Client: My target is a CENP-V/GFA domain-containing protein from Xanthobacter: MAGNATRFEGGCLCGRLRYRLERVKSAYWCHCTMCRRASGSAALPWVSVAREDVTFVSGTPAVFESSPGVARRFCGNCGSPIVFDMARESDVDVTVGTLDDPDRVRPTHHIWVSSVLHMARDLGAGLPHYDGERPSDL

The starting nanobody is: EVQLVESGGRLVRTGGSLRLSCAASGSTSSIVVMGWFRQAPGKEREVVALISGLTGETWHADFVKGRFTISRDNAKNTVYLQMNSLKPEDTAVYYCAALTSTTIEFYWGQGTQVTVSS

A model of the two together, with the target as the first chain:
Amino acid sequence: MAGNATRFEGGCLCGRLRYRLERVKSAYWCHCTMCRRASGSAALPWVSVAREDVTFVSGTPAVFESSPGVARRFCGNCGSPIVFDMARESDVDVTVGTLDDPDRVRPTHHIWVSSVLHMARDLGAGLPHYDGERPSDL
Amino acid sequence: EVQLVESGGRLVRTGGSLRLSCAASGSTSSIVVMGWFRQAPGKEREVVALISGLTGETWHADFVKGRFTISRDNAKNTVYLQMNSLKPEDTAVYYCAALTSTTIEFYWGQGTQVTVSS
């Protein structure tokens, strides 16, 4: 059923952090400058999941807080970015590349394409592209 | 591992003022952010104000800007919400909340009722 299809596990490069996602809601590509700088990648795919559905089952992430309640959680030993976490939001975002079985994820849209790199323009061709965040009424 | 205890909620008149307090105990050095949320009957819990555990920088929701001020006393591990120019729509249970470096889920206090009468 949908619950099993939406459950994922993952972890960082070195194996120190392990996490479980009980119910992934959606997936997308982010082209914003902050994601590029935080990861070193031209674009970054994320899954969205309710805060209560994320559990770190092993290890403790390091935290970088860019403003009050806006945090990026990553492995302090190997650097793998894992979570983008806004305290004001009920959902958090988790990196697709750190999932154990990332090919189960199918991104449905691109956000922040106003900042897209030339090299990344053909990623996910045929999906909706938004200059900023996805409009909440879609 | 982190315990939060609120106090200060009560009945006040429209235009009045009130100060809420939240004392944190336990593993308080792991706190990344603390703040206040509120929940009116039949509505979802919403964020009111946040304060960084490390820097003390603050954030306030637009619906309370100019009226509410979050602050903290690091020596006492206590966070305050000064509420001025209160309106009937501010009536809600106010919850203290904390996020830590070790968990994604919030730690919550028990809540304190604020009632603003017309």
């Amino acid at each position: 059923m949908a619950g099993n299809a939406t459950r994922f596990e993952g972890g960082c490069l070195c194996g120190r952090l392990r996490y479980r996602l009980e119910r992934v809601k959606s997936a997308y590509w982010c082209h914003c400058t902050m994601c590029r700088r935080a990861s070193g990648s031209a674009a970054l795919p994320w899954v969205s999941v309710a805060r209560e559905d994320v559990t770190f089952v092993s290890g403790t992430p390091a935290v970088f807080e860019s403003s009050p309640g806006v945090a990026r959680r990553f492995c302090g030993n190997c650097g793998s970015p894992i979570v983008f976490d806004m305290a004001r939001e009920s959902d958090v975002d988790v990196t697709v590349g750190t999932l154990d079985d990332p090919d189960r994820v199918r991104p449905t849209h691109h956000i922040w394409v106003s900042s897209v790199l030339h090299m990344a323009r053909d990623l996910g061709a045929g999906l909706p592209h938004y200059d900023g965040e996805r409009p909440s009424d879609l | 591992e982190v315990q939060l205890v609120e106090s200060g909620g009560r009945l006040v008149r429209t235009g009045g003022s009130l100060r809420l307090s939240c004392a944190a105990s336990g593993s308080t050095s792991s706190i990344v952010v603390m703040g206040w949320f509120r929940q009116a009957p039949g509505k979802e819990r919403e964020v009111v104000a946040l304060i960084s555990g490390l820097t003390g920088e603050t954030w306030h929701a637009d619906f309370v800007k100019g009226r509410f001020t979050i602050s903290r006393d690091n020596a006492k591990n206590t966070v305050y919400l000064q509420m001025n120019s209160l309106k009937p729509e501010d009536t809600a249970v106010y919850y203290c909340a904390a996020l830590t470096s070790t968990t994604i889920e919030f730690y919550w206090g028990q809540g304190t009722q604020v009632t603003v009468s017309s």

Where do they meet?

Consultant: Numbering each chain sequentially, the binder's CDR3 makes backbone hydrogen bonds to target Arg51 and Arg73 beside a hydrophobic patch. CDR1 faces target Val63 and Glu65, while CDR2 meets the loops around Pro68 and Ala87. All structures and effects on binding here are computed predictions, not measurements.

Client: What does V32Y do? Binder Val32, in CDR1, touches target Val63 and Glu65.

Consultant: It is predicted to strengthen binding and becomes the baseline. Tyrosine keeps those contacts, reaches target Ala71 and hydrogen-bonds to Arg73 and Asp85. Its length and polar tip probably suit this charged patch.

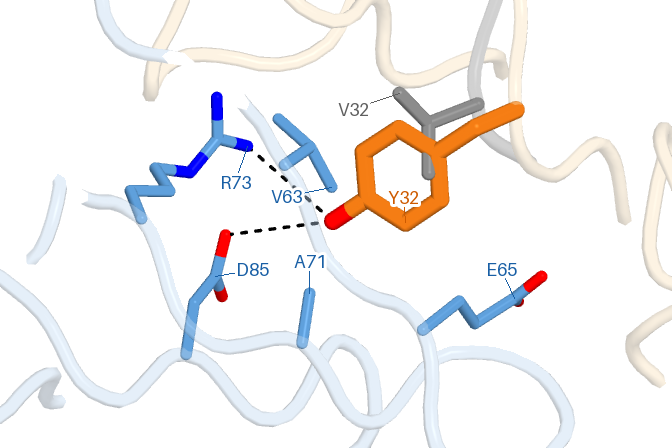
V32Y with target Val63, Glu65, Arg73 and Asp85, showing the old side chain in gray, the new in orange and the target in blue. Only one of the repeated predictions is pictured each time, with dashes for its possible hydrogen bonds; the description keeps to bonds found in a majority of the models.

Client: And L50W? In CDR2, Leu50 rests against target Ala87 and Arg88.

Consultant: This candidate is predicted to bind far more weakly. No reliable binding arrangement emerges, perhaps because tryptophan is too bulky here.

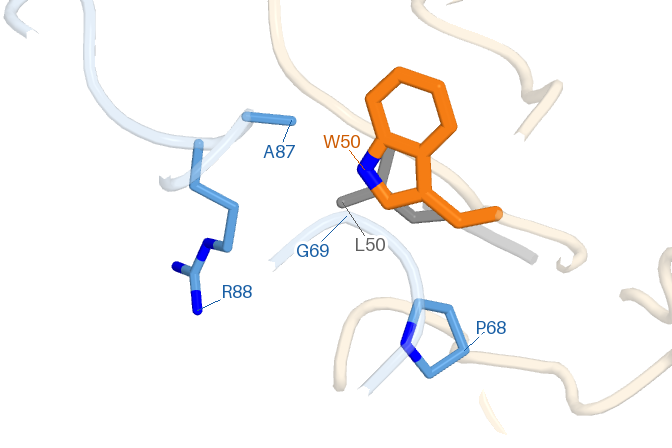
L50W with target Pro68, Gly69, Ala87 and Arg88.

Client: What about F106L, where CDR3's Phe106 contacts target Arg51 and Ala87?

Consultant: Predicted binding hardly moves, so the baseline stays. Leucine retains Arg51, but both it and binder Leu50 lose Ala87. The ring seems dispensable.

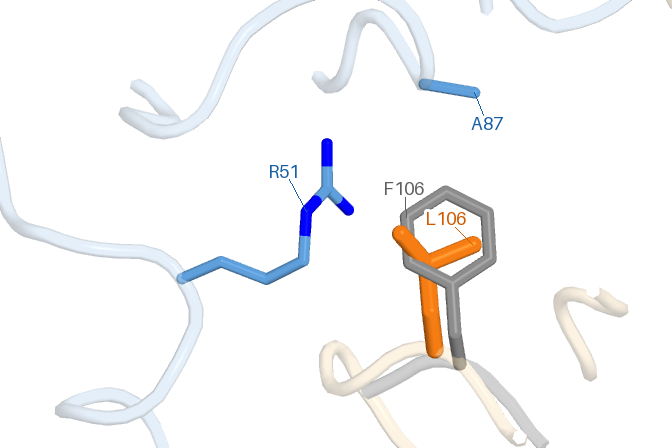
F106L beside target Arg51 and Ala87.

Client: How about Y32V/I104V? Tyr32 bonds to the charged patch, and CDR3's Ile104 touches target Arg51, Val54, Phe56, Arg73 and Val83.

Consultant: Little net effect is expected, and the pair is not kept. Val32 touches only target Val63, Val104 loses Phe56 and Val83, and binder Thr102 leaves target Thr60. Since valine is the poorer choice at 32, I104V may be compensating.

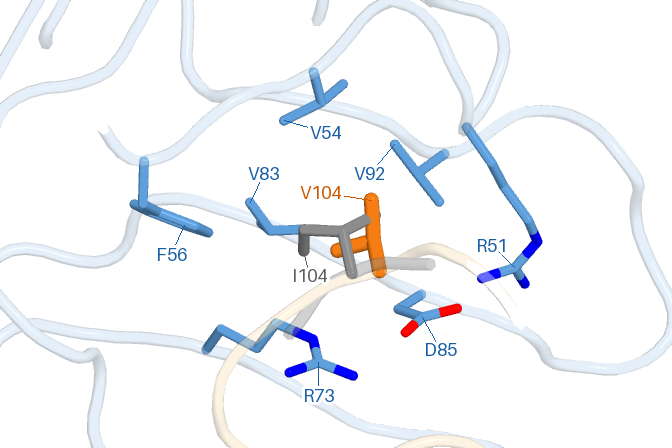
I104V among target Arg51, Val54, Phe56, Arg73 and Val83.

Client: What if L50Y replaces the leucine against target Ala87 and Arg88?

Consultant: That is expected to hurt. Tyrosine hydrogen-bonds to target Arg88 and the Pro68 backbone, but binder Val33 loses target Gly69. Accommodating a large ring may cost more than the new bonds repay.

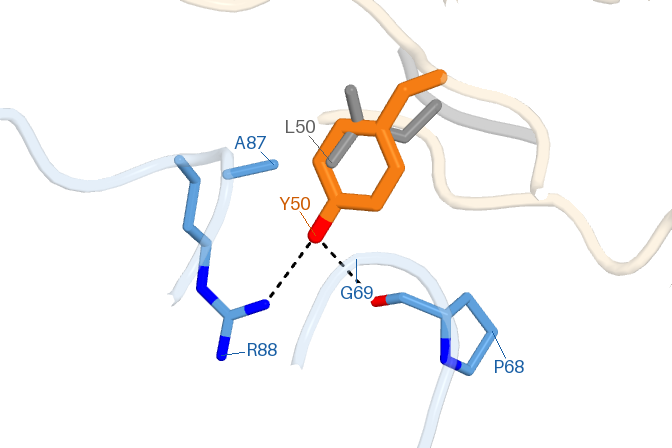
L50Y with target Pro68, Gly69, Ala87 and Arg88.

Client: And Y32N/T58I? Tyr32 bonds to target Arg73 and Asp85, while CDR2's Thr58 only grazes Pro68.

Consultant: The pair is predicted to weaken binding. Asn32 scarcely reaches the target, Ile58 stays peripheral, and binder Thr103 loses its backbone bond to Arg73. Asparagine may be too short, though the changes are not separated.

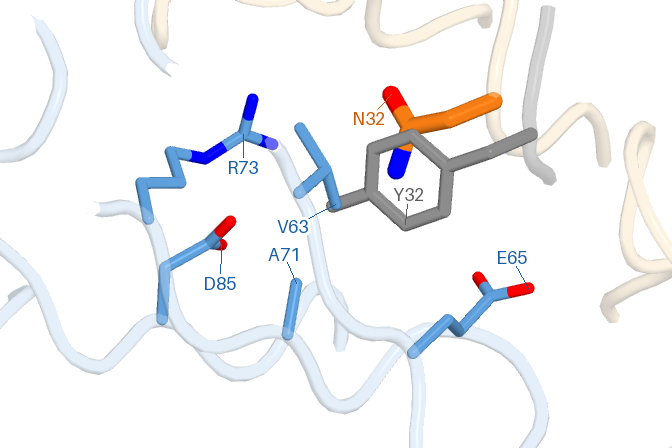
Y32N with target Val63, Glu65, Ala71, Arg73 and Asp85.

Client: Ser101 in CDR3 touches target Val63. What does S101T do?

Consultant: It leaves predicted binding about level, so serine stays. Threonine still touches Val63. Binder Tyr32 loses its bond to target Arg73 but keeps Asp85, which may suffice.

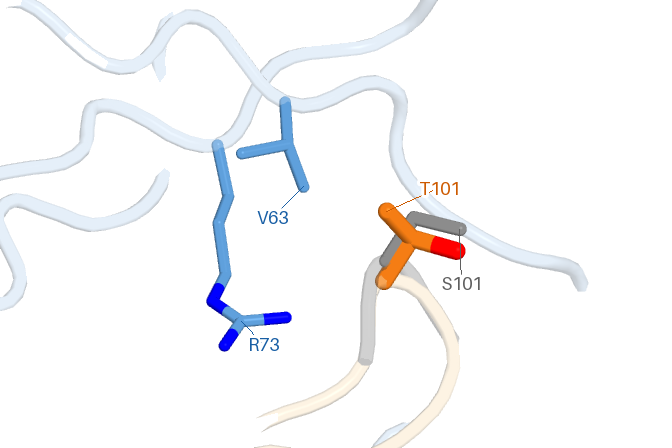
S101T beside target Val63 and Arg73.

Client: What about Y32Q, replacing the ring that lies on target Val63, Glu65 and Ala71?

Consultant: Binding is expected to be similar, and tyrosine remains. Glutamine hydrogen-bonds to target Glu65 and Arg73, although binder Ile104 loses target Phe56. A polar side chain with enough reach can apparently stand in for the ring.

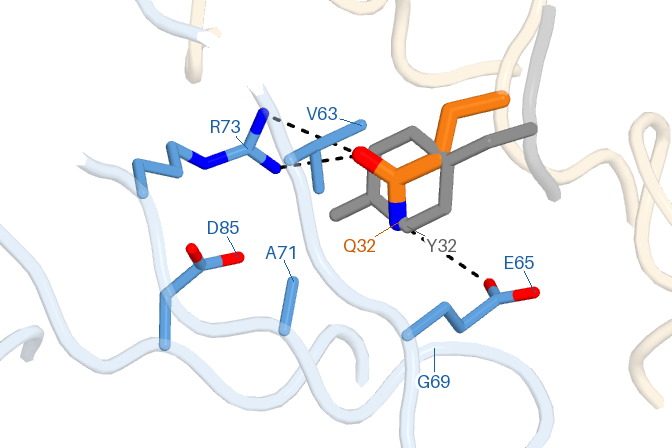
Y32Q with target Val63, Glu65, Arg73 and Asp85.

Client: And I104V alone? Ile104 sits in the hydrophobic patch of target Val54, Phe56 and Val83.

Consultant: This candidate is predicted to bind more tightly and becomes the baseline. Valine keeps target Arg51, Val54 and Arg73, including the backbone bond to Arg51, but loses Phe56 and Val83. Binder Thr102 also leaves target Thr60. These losses do not explain the gain, though a smaller residue may fit with less strain.

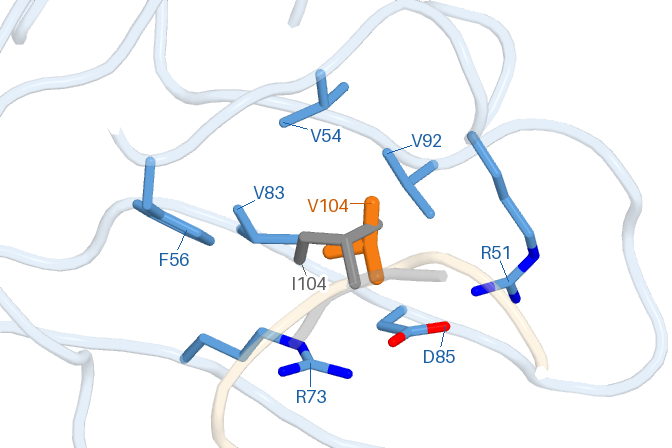
I104V among target Arg51, Val54, Phe56, Arg73 and Val83.

Client: How does V33T/F106L fare? CDR1's Val33 touches target Gly69, and Phe106 contacts Arg51 and Ala87.

Consultant: It is expected to help, and both changes join the baseline. Thr33 hydrogen-bonds to target Glu65, while Leu106 keeps Arg51. Binder Phe37 replaces Leu50 against target Ala87, Val104 regains Phe56, and Tyr32 loses its Asp85 bond. Adding a hydroxyl without extra bulk at 33 is a plausible cause, given that F106L looks neutral on an earlier baseline, but V33T is not isolated.

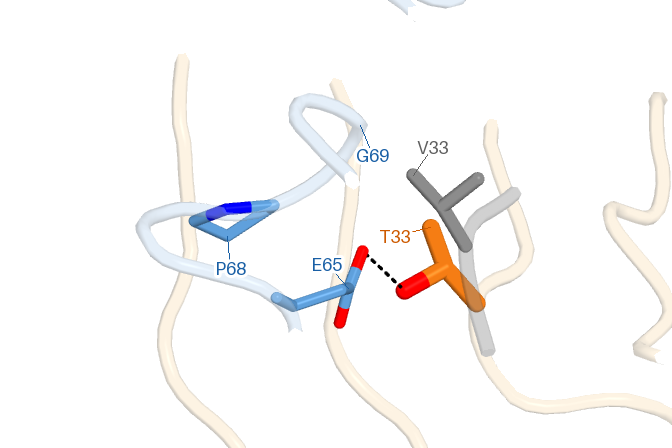
V33T beside target Glu65, Pro68 and Gly69.

Client: What about V104H? Val104 now nestles among target Arg51, Val54, Phe56 and Arg73.

Consultant: It is predicted to weaken binding sharply, leaving no dependable placement for the nanobody. A larger, polar ring probably fits this hydrophobic spot poorly.

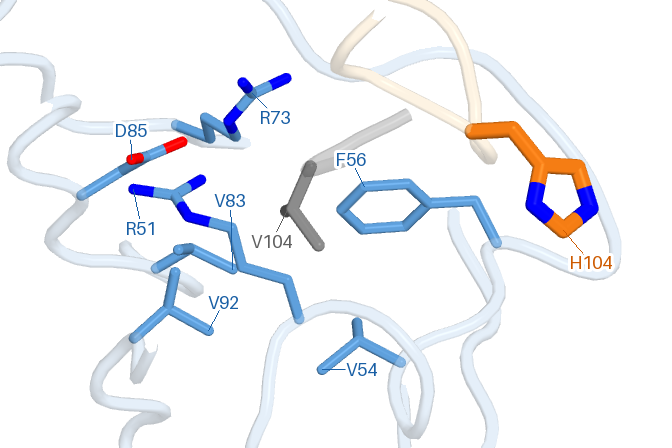
V104H laid onto the baseline's pose, with target Arg51, Val54, Phe56 and Arg73.

Client: And Y32F/T103N? Tyr32's side chain and the backbone of CDR3's Thr103 both bond to target Arg73.

Consultant: Together they are expected to hurt. Asn103 keeps the backbone bond, while Phe32 touches Arg73 without hydrogen bonding. Elsewhere, binder Thr33 and Val104 gain contacts as Phe37 and Glu105 lose some. The missing hydroxyl is a likely cause, but Asn103 may contribute.

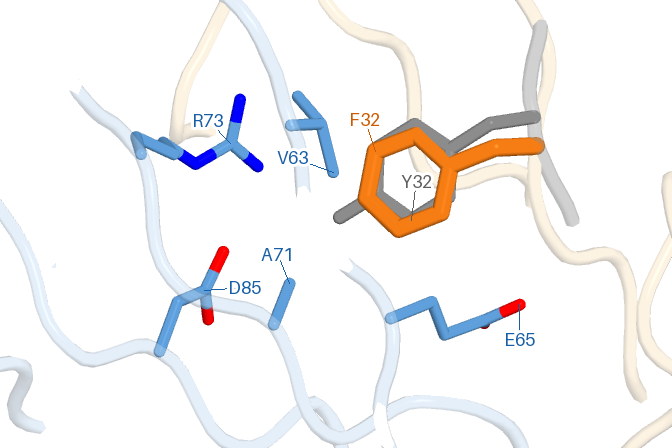
Y32F with target Val63, Glu65, Ala71 and Arg73.

Client: What does S101T do on this baseline, where Ser101 makes a backbone bond to target Arg73?

Consultant: No real difference is predicted, so it is not adopted. Threonine keeps that bond and adds contact with target Val63, which seems to be worth little.

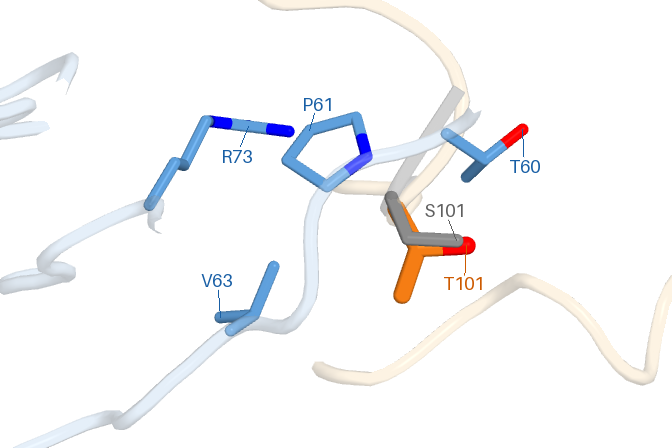
S101T with target Thr60, Pro61, Val63 and Arg73.

Client: How about T58W/W59M in CDR2? Thr58 skims target Pro68, and Trp59 leans on it.

Consultant: Expected binding is much the same, and the baseline holds. Trp58 remains marginal and Met59 takes over the Pro68 contact, suggesting a tolerant edge of the interface.

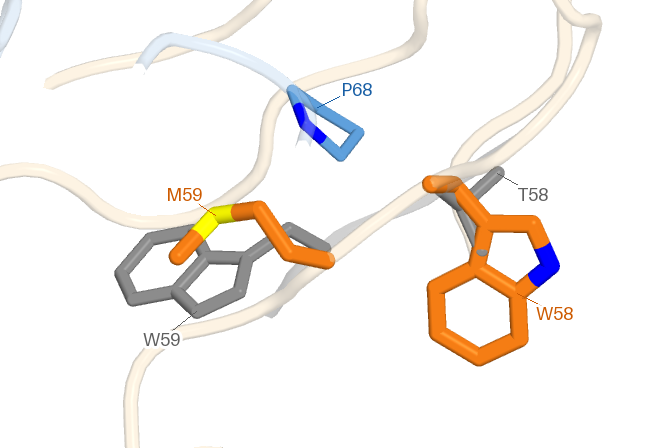
T58W/W59M beside target Pro68.

Client: CDR3's Thr100 also makes a backbone bond to target Arg73. What about T100K?

Consultant: The change is predicted to be neutral and is not kept. Lysine preserves the bond, presumably because its side chain points away from the target.

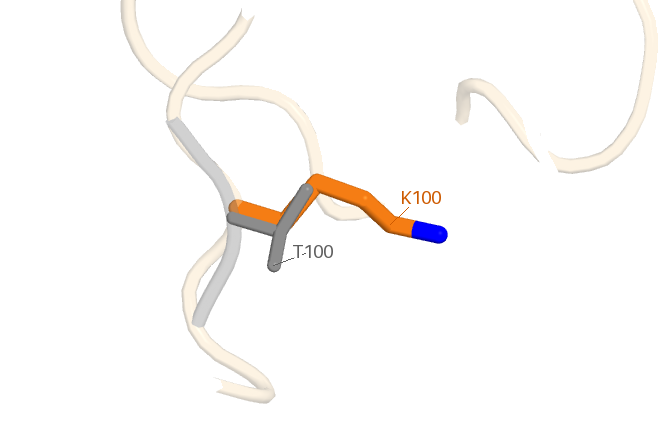
T100K, with no target residue close enough to draw.

Client: And Y32V/S101D? Both old residues bond to target Arg73, and Tyr32 also covers Val63, Glu65 and Ala71.

Consultant: This candidate is predicted to bind much more weakly. Val32 loses Ala71 and Arg73, though Asp101 keeps its backbone bond. Binder Phe37 and Leu99 leave target Ala87, and Val104 leaves Phe56. Losing tyrosine probably matters, and the added charge may too.

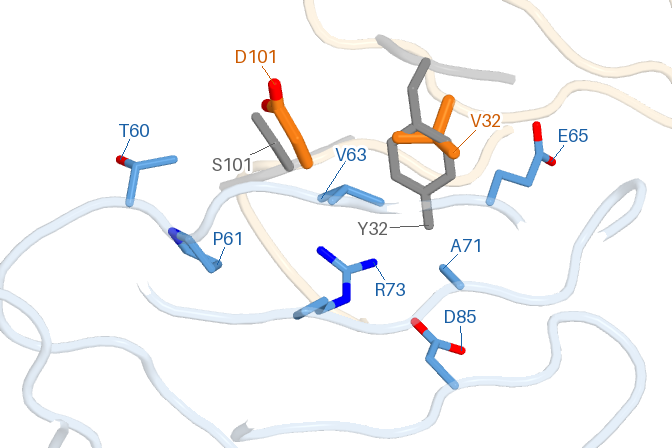
Y32V/S101D with target Val63, Glu65, Ala71 and Arg73.

Client: What does T33K do, given Thr33's hydrogen bond to target Glu65?

Consultant: It is expected to hurt badly, and the complex cannot be modelled with confidence. Although lysine complements glutamate's charge, it may be too long for this space.

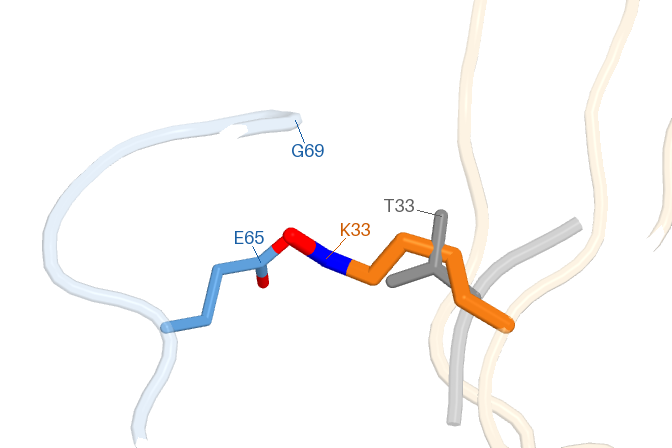
T33K beside target Glu65 and Gly69.

Client: Which candidate is best overall?

Consultant: The one carrying V32Y/V33T/I104V/F106L, which has a confidently modelled interface and is predicted to bind far more tightly than the start: EVQLVESGGRLVRTGGSLRLSCAASGSTSSIYTMGWFRQAPGKEREVVALISGLTGETWHADFVKGRFTISRDNAKNTVYLQMNSLKPEDTAVYYCAALTSTTVELYWGQGTQVTVSS

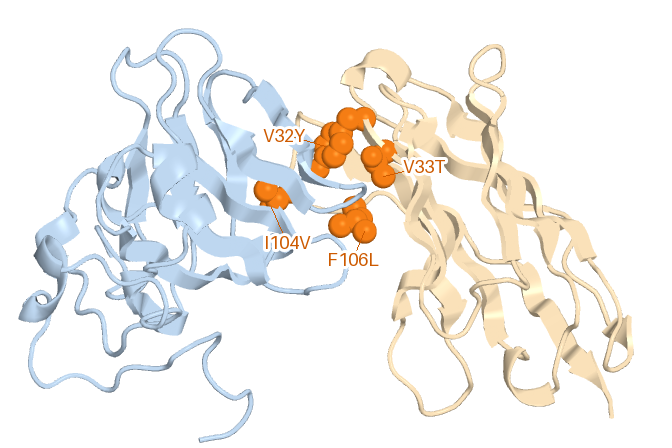
The final complex, with the target pale blue, the binder pale orange and the changed side chains as orange spheres.

Client: So what does this target want from a binder?

Consultant: In CDR1, the predictions favor a long, hydrogen-bonding side chain at 32, tyrosine or glutamine, reaching the charged patch around target Arg73. Beside it, they point to a compact threonine at 33 facing target Glu65.

In CDR3, they favor backbone bonds to target Arg51 and Arg73, with a small hydrophobic valine at 104 against Val54 and Phe56. Binder positions 58, 59, 100 and 106 appear more tolerant, and 101 accepts serine or threonine.

They disfavor large aromatics in place of Leu50, lysine at 33, histidine at 104 and, less certainly, short or nonpolar residues at 32. Fit seems to matter more here than adding contacts.